The target is a nuclear transport factor 2 family protein from Pseudolabrys.

Target sequence: MRMTEAVSRATVEAFYEAYMSRDPERIGTFLDGDVEWHVGGPVDVMAVCGAWRGKAAVIDRFRNQVPKIIQFKKLDIEALLVDGGTSAMFGRVSSIHRATGRIINHRVSHLARYRDGKVTHFRVINDSLDAAEQFVGHRIDLNSDPDGAGGLIAV

Starting minibinder: SKKEIVRSQIYILKSIINKEEFPPEKKEKILDMYFDLEDKFYKGEDLDSLEELAEDIIELIKEN

Predicted complex (target, then binder):
Amino acid sequence: MRMTEAVSRATVEAFYEAYMSRDPERIGTFLDGDVEWHVGGPVDVMAVCGAWRGKAAVIDRFRNQVPKIIQFKKLDIEALLVDGGTSAMFGRVSSIHRATGRIINHRVSHLARYRDGKVTHFRVINDSLDAAEQFVGHRIDLNSDPDGAGGLIAV
Amino acid sequence: SKKEIVRSQIYILKSIINKEEFPPEKKEKILDMYFDLEDKFYKGEDLDSLEELAEDIIELIKEN
Repeated sequence: MRMTEAVSRATVEAFYEAYMSRDPERIGTFLDGDVEWHVGGPVDVMAVCGAWRGKAAVIDRFRNQVPKIIQFKKLDIEALLVDGGTSAMFGRVSSIHRATGRIINHRVSHLARYRDGKVTHFRVINDSLDAAEQFVGHRIDLNSDPDGAGGLIAV
Repeated sequence: SKKEIVRSQIYILKSIINKEEFPPEKKEKILDMYFDLEDKFYKGEDLDSLEELAEDIIELIKEN
């Protein structure tokens, strides 16, 4: 049985150059027509979170949705691993929250899958509590359960 | 260590910038310097120069 095709590290690095440029058309050249793009986190407070299907939807996300929420500043890649048709990235993203002018800086990871040098699946995992607290501008009280059954979350 | 000192300075600067209000032009300049400092720190540039840059940002924050 033939393995699903590999992606070169050079292609993954080129994709990240496009990603960090924030140019929607340039990013789009790396996207499969049926790409699945997922950004994890509490969408109520982190409006950048959600799921997009299809190249046009992801291009629209970069062109029209994200810039209204944050001004991207940089992605500091701490590790970039490429194996087979998959890349994994661990790093730190920095931005300015448009609504409040606050610096948002938190750890992030990406898991991406590729076919024919194109991204077919892209999953963002944020350090969600840390990021959410920065978006709202204060600590989030995890014990505000109306039933009084406050809980601890291991993440 | 000097690296931990600079990291602490970056954290303190972020806190100050996020809590205080500034005229828009001054804030833009402060933010440009802050992100320059942060980028250079993660790229591993000279720690003495980064400590000086952090102090320059404090001076800018204090200006009228």

Every structure and binding outcome described here is a computational prediction, not a measurement.

## Mutant 1: K14Q

The edit replaces binder Lys14, which has no assignable contacts because the starting design cannot be placed reliably on the target. Predicted affinity is about the same. The glutamine version is equally unsettled, and the starting design remains the current lead.

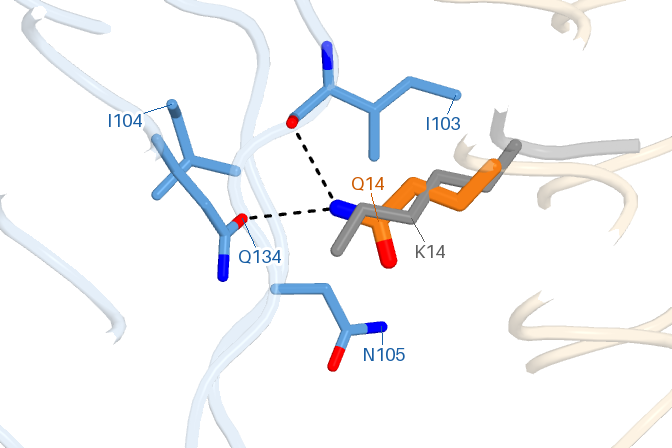
K14Q near target Ile103, Asn105 and Gln134, with the old side chain gray, the new one orange and target residues blue. Dashes in these pictures mark polar contacts in a single prediction; the text counts only contacts that most of the models share.

## Mutant 2: N18H

Binder Asn18, also in helix 1 and without known partners, becomes histidine. The mutant ranks worse. Its placement is still uncertain, so contacts offer no explanation.

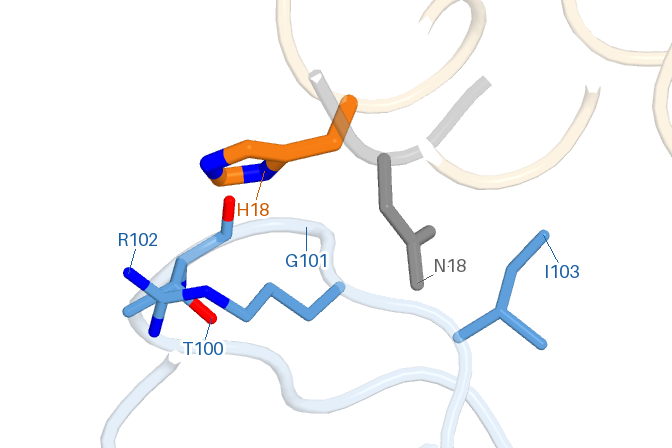
N18H near target Gly101, Arg102 and Ile103.

## Mutant 3: K14E, I17L, F35M

These edits change binder Lys14 and Ile17 in helix 1 and Phe35 in helix 2, none with established contacts. Predicted affinity is lower. No dependable pose emerges, and the three effects cannot be separated.

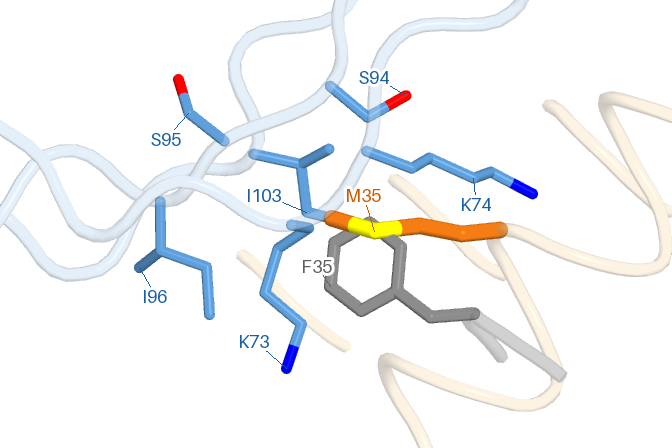
F35M near target Lys73, Ile96 and Ile103.

## Mutant 4: E38D

Binder Glu38 in helix 2, with no defined partners, loses one methylene but keeps its negative charge. Predicted affinity increases greatly, and this mutant becomes the current lead.

The binder now settles against the target's strands. Its Asp38 rests against target Lys74 and forms salt bridges with both Lys74 and Arg92, although target Asp76 brings a like charge close. The shorter side chain probably holds the carboxylate at a better distance from the two basic residues, with less flexibility to give up on binding.

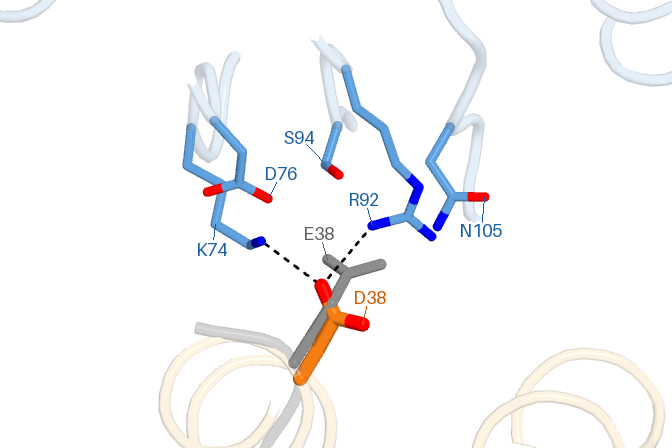
E38D among target Lys74, Asp76 and Arg92.

## Mutant 5: K19D, D39S, Y42F

Binder Lys19 has no lasting contact, and Asp39 lies near the like-charged target Asp76. Binder Tyr42 leans on that aspartate and hydrogen-bonds to the backbone of target Ile77. The mutant ranks about level with the current lead and is not kept.

Binder Asp19 finds no partner, Ser39 hydrogen-bonds to target Lys74 and Asp76, and Phe42 covers target Asp76, Ile77, Glu78 and Arg92. Elsewhere, binder Phe35 reaches target Ser94, while Asp38 stops resting against target Lys74. Gains and losses may cancel.

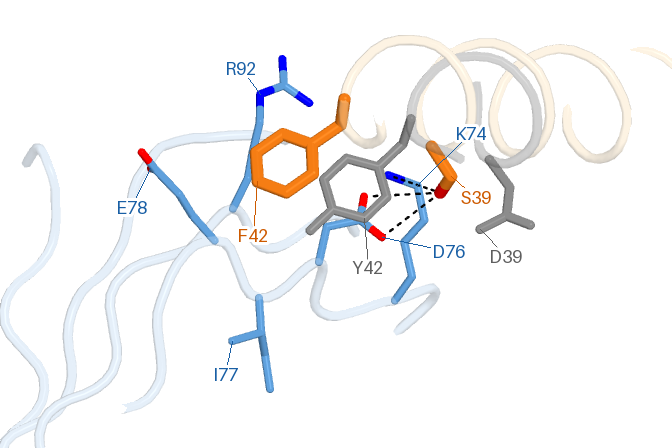
Y42F and D39S with target Lys74, Asp76, Glu78 and Arg92.

## Mutant 6: N18S

Binder Asn18 lies against target Arg102 and Ile103 and hydrogen-bonds to the Ile103 backbone. With serine here, predicted affinity is far lower. The binder loses its defined placement. Serine is polar too, but is probably too short to reproduce the amide's bond to the strand.

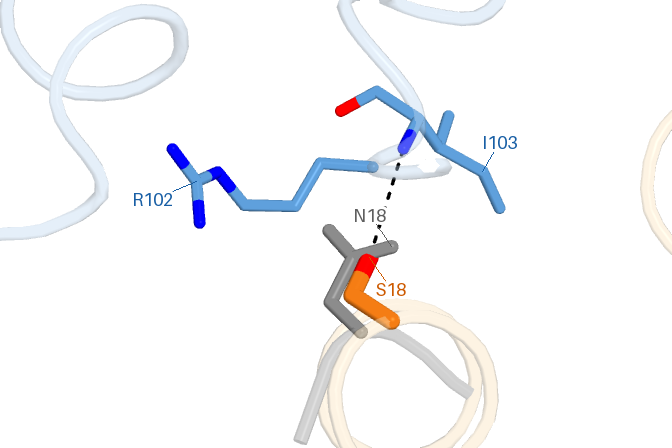
N18S beside target Arg102 and Ile103.

## Mutant 7: F35Q

The edit replaces binder Phe35, whose ring touches target Lys73, Ile96 and Ile103. It is expected to reduce affinity sharply. No reliable pose remains, plausibly because a flexible, polar amide is a poor cover for two isoleucines and the hydrocarbon stem of a lysine.

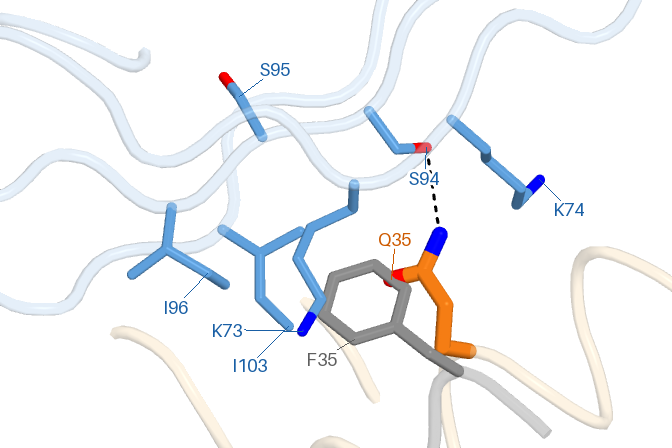
F35Q facing target Lys73, Ile96 and Ile103.

## Mutant 8: K14R

In the current lead, binder Lys14 lies along target Ile103 and Asn105 and hydrogen-bonds to Asn105 and Gln134. The arginine mutant is inferior by the score.

Arg14 keeps the packing but loses both hydrogen bonds and brings its charge near target Arg92. Binder Asp38 also loses its salt bridge to Arg92 and its packing with target Lys74. The larger cationic group seems to disturb a neighboring charge pair, so equal charge does not guarantee an equivalent residue.

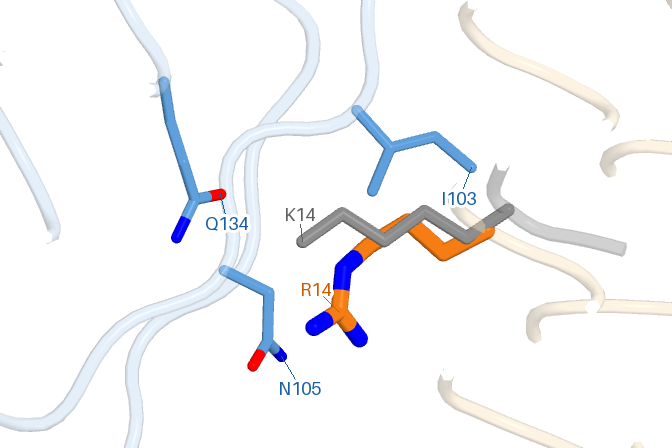
K14R with target Ile103, Asn105 and Gln134.

## Mutant 9: N18K, K27R, L31I

Binder Asn18 and Lys27 hydrogen-bond to the backbones of target Ile103 and Gly101, respectively, while binder Leu31 touches target Ile96 and Ile103. Predicted affinity decreases steeply with the three edits, and the pose becomes uncertain. Losing Asn18 could suffice, given mutant 6, but the other edits may contribute.

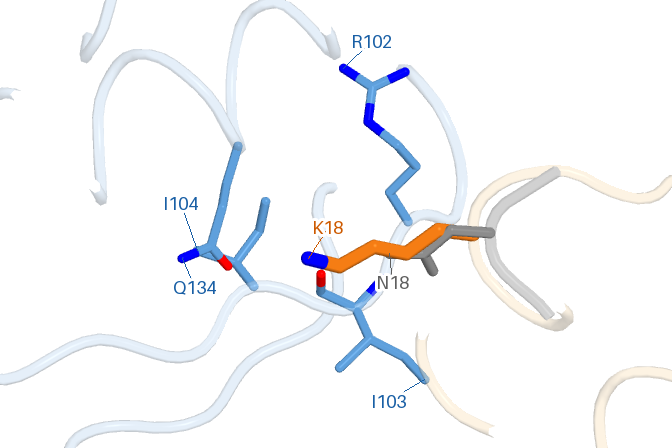
N18K, superimposed on the current lead's pose, near target Arg102 and Ile103.

## Mutant 10: K14F, I17V, Y34W

Binder Lys14, Ile17 and Tyr34 all touch target Ile103, and Lys14 also bonds to target Asn105 and Gln134. This mutant ranks far worse and has no trustworthy placement. Phenylalanine cannot make the lysine's hydrogen bonds, valine is smaller and tryptophan is bulkier; any of these could spoil the fit.

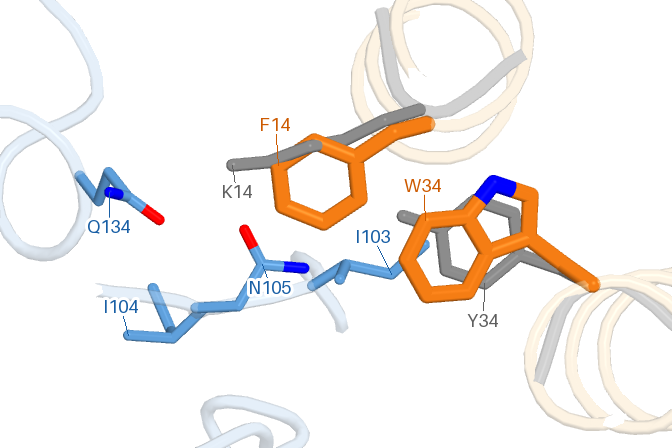
K14F and Y34W, superimposed on the current lead's pose, near target Ile103, Asn105 and Gln134.

## Mutant 11: N18D, L31M, Y34K

The edits replace binder Asn18, Leu31 and Tyr34, which all contact target Ile103, with Asn18 also bonding to its backbone. Predicted affinity is much lower, and the binder is no longer clearly positioned. Aspartate lacks asparagine's hydrogen-bond donor, and lysine puts a charge beside nonpolar surface, but neither effect is isolated.

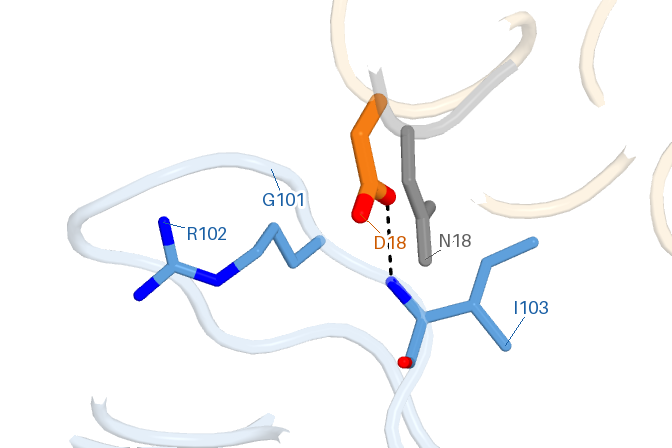
N18D near target Gly101, Arg102 and Ile103.

## Mutant 12: F35L

Binder Phe35, spanning target Lys73, Ile96 and Ile103, becomes a smaller hydrophobic residue. The mutant is far inferior by the score.

Leu35 touches only target Lys73. Binder Tyr42 gains contacts with target Glu78, while binder Asp38 loses its packing with target Lys74. Together with mutant 7, this suggests that the site needs the ring's reach and breadth as well as its hydrophobicity.

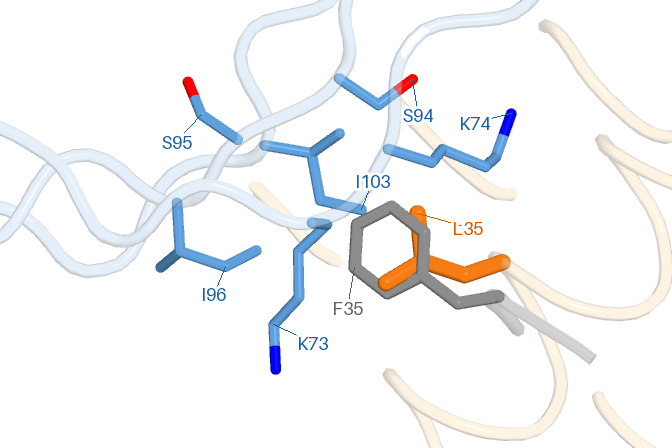
F35L facing target Lys73, Ile96 and Ile103.

## Mutant 13: I10V, I17L, Y42F

Binder Ile10 has no persistent partner, Ile17 touches target Ile103, and Tyr42 contacts target Asp76 and the Ile77 backbone. The combination is expected to reduce affinity.

Binder Val10 remains uninvolved, Leu17 still touches target Ile103, and Phe42 covers target Asp76, Ile77 and Glu78. The backbone hydrogen bonds from binder Tyr42 to target Ile77 and from binder Lys27 to target Gly101 disappear. These losses may matter, though no single edit can be blamed.

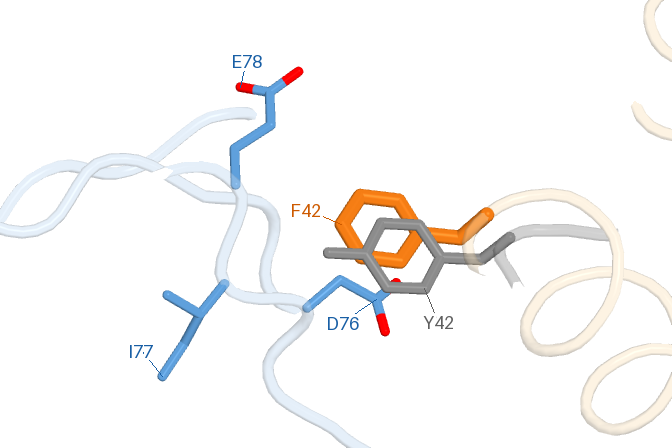
Y42F beside target Asp76, Ile77 and Glu78.

## Mutant 14: N18T, L31M, D39Y

Binder Asn18 bonds to the target Ile103 backbone, binder Leu31 meets target Ile96 and Ile103, and binder Asp39 sits near target Asp76. Predicted affinity decreases greatly, and no stable placement is found. Losing Asn18 is again a suspect, but the methionine and the bulky tyrosine cannot be judged separately.

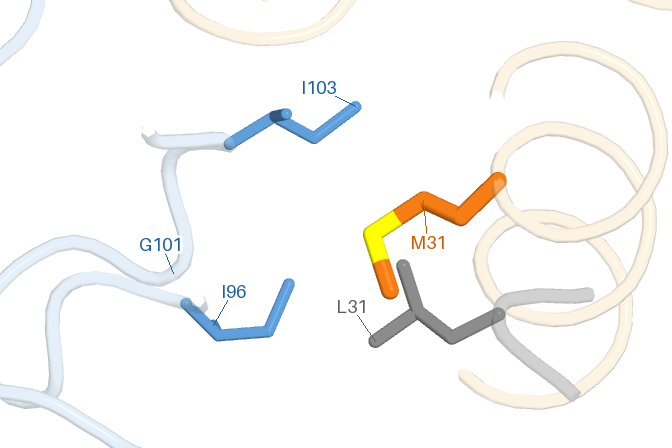
L31M near target Ile96, Gly101 and Ile103.

## Mutant 15: D39S

This edit, now made alone, removes the negative charge that binder Asp39 holds near target Asp76. Predicted affinity is higher, and the mutant becomes the current lead, carrying E38D and D39S.

Ser39 rests against target Lys74 and hydrogen-bonds to Asp76, so a likely repulsion gives way to a favorable contact. Binder Phe35 gains target Ser94, and binder Tyr42 gains target Glu78. These gains apparently outweigh the loss of binder Lys27's bond to target Gly101 and of the packing of binder Asn18 and Asp38 against target Ile103 and Lys74, respectively.

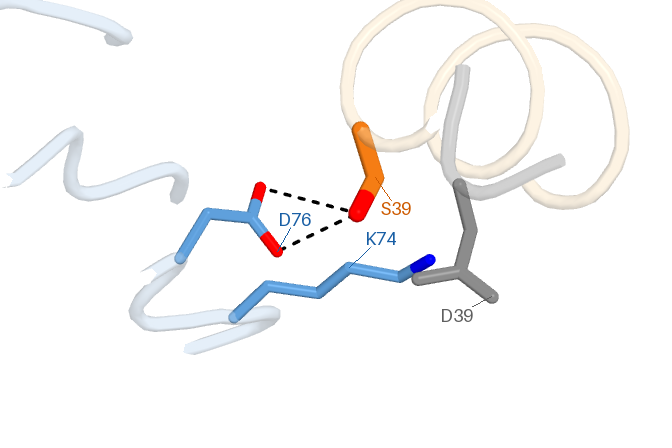
D39S with target Lys74 and Asp76.

## Mutant 16: E55N

Binder Glu55 in helix 3 makes no regular contact with the target. Predicted affinity is essentially unchanged, and the edit is not kept. Asn55 also stays clear of the target, which probably explains the indifference.

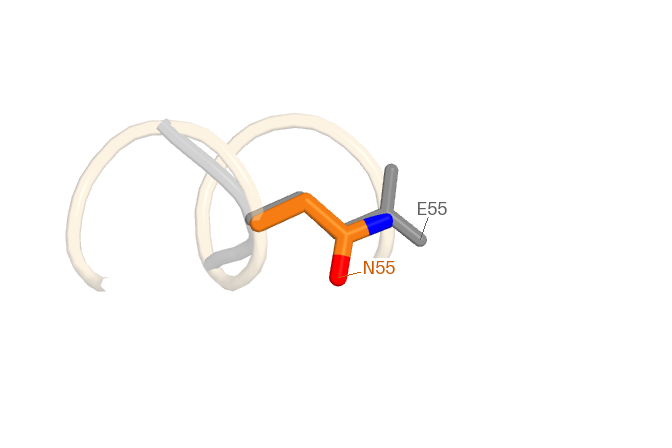
E55N, with no target residue close enough to draw.

## Mutant 17: I12E, K19D, Y42F

Binder Ile12 and Lys19 lack lasting contacts. Binder Tyr42 now lies across target Asp76, Glu78, Gly91 and Arg92, hydrogen-bonding to Glu78 and the Gly91 backbone. The mutant ranks better and becomes the current lead, with all three edits carried forward.

Binder Asp19 forms a salt bridge with target Arg102, a plausible benefit, and Phe42 keeps the ring contacts without the hydrogen bonds. Yet this sequence differs from mutant 5, which brought no gain and lacked that bridge, only by I12E. Binder Glu12 has no steady partner, so any help it gives is probably indirect and is not explained by its contacts.

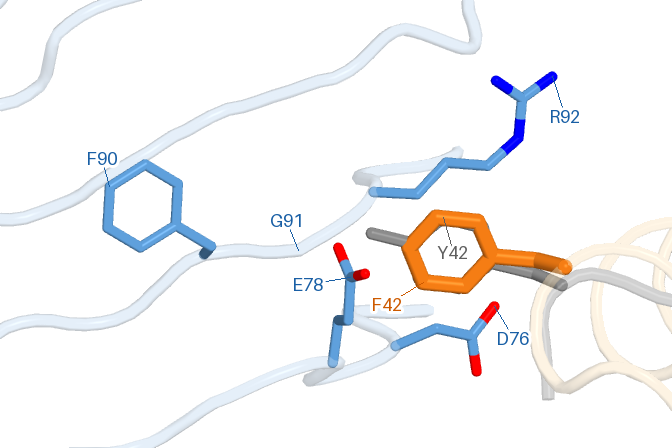
Y42F against target Asp76, Glu78, Gly91 and Arg92.

## Mutant 18: L31R, D38N, F42I

Binder Leu31 touches target Ile96 and Ile103, binder Asp38 pairs with target Arg92, and binder Phe42 covers target Asp76, Glu78, Gly91 and Arg92. Predicted affinity is far lower after these edits.

Binder Arg31 keeps both isoleucine contacts and bonds to the target Gly101 backbone. However, binder Asn38 only grazes target Ser94 and Asn105, and binder Ile42 misses target Gly91. Salt bridges from binder Asp19 to target Arg102 and from binder Lys43 to target Asp76 also vanish, although binder Asp32 gains one with target Lys73. Weaker charge pairing is a likely cause, but the edits cannot be separated.

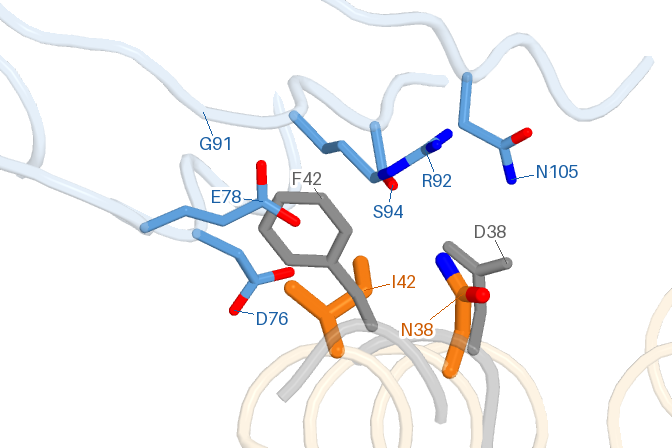
F42I and D38N near target Asp76, Arg92, Ser94 and Asn105.

## The resulting design

The best design overall is mutant 17, which carries I12E, K19D, E38D, D39S and Y42F. It has a confidently modelled interface and far higher predicted affinity than the starting design.

Final sequence: SKKEIVRSQIYELKSIINDEEFPPEKKEKILDMYFDLDSKFFKGEDLDSLEELAEDIIELIKEN

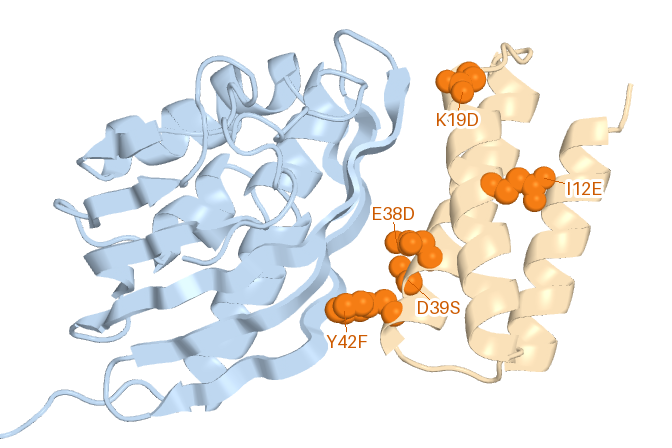
The final complex, with the target pale blue, the binder pale orange and side chains that differ from the start as orange spheres.

## What this target wants

The predictions favor two binder helices laid against the target's strands, with hydrophobic side chains gathered around target Ile96 and Ile103. Binder Ile17, Leu31, Tyr34 and Phe35 supply that packing. The evidence is clearest at position 35, where the aromatic ring far outperforms both leucine and glutamine.

Around this patch, the predictions favor polar residues of specific length. Binder Asn18 bonds to the target Ile103 backbone, and every mutant that replaces it ranks worse. Binder Lys14 reaches target Asn105 and Gln134 and is preferred to arginine.

At the charged end of the site, binder position 38 favors a short acid paired with target Arg92, and position 39 a small, neutral hydrogen-bonding residue beside target Lys74 and Asp76. An aromatic ring at binder position 42 and salt bridges from binder Asp19 to target Arg102 and binder Lys43 to target Asp76 complete the modelled interface, though their individual value is untested.

The predictions argue against shrinking binder Phe35, replacing Asn18, lengthening Asp38, or placing an acid at position 39 beside target Asp76.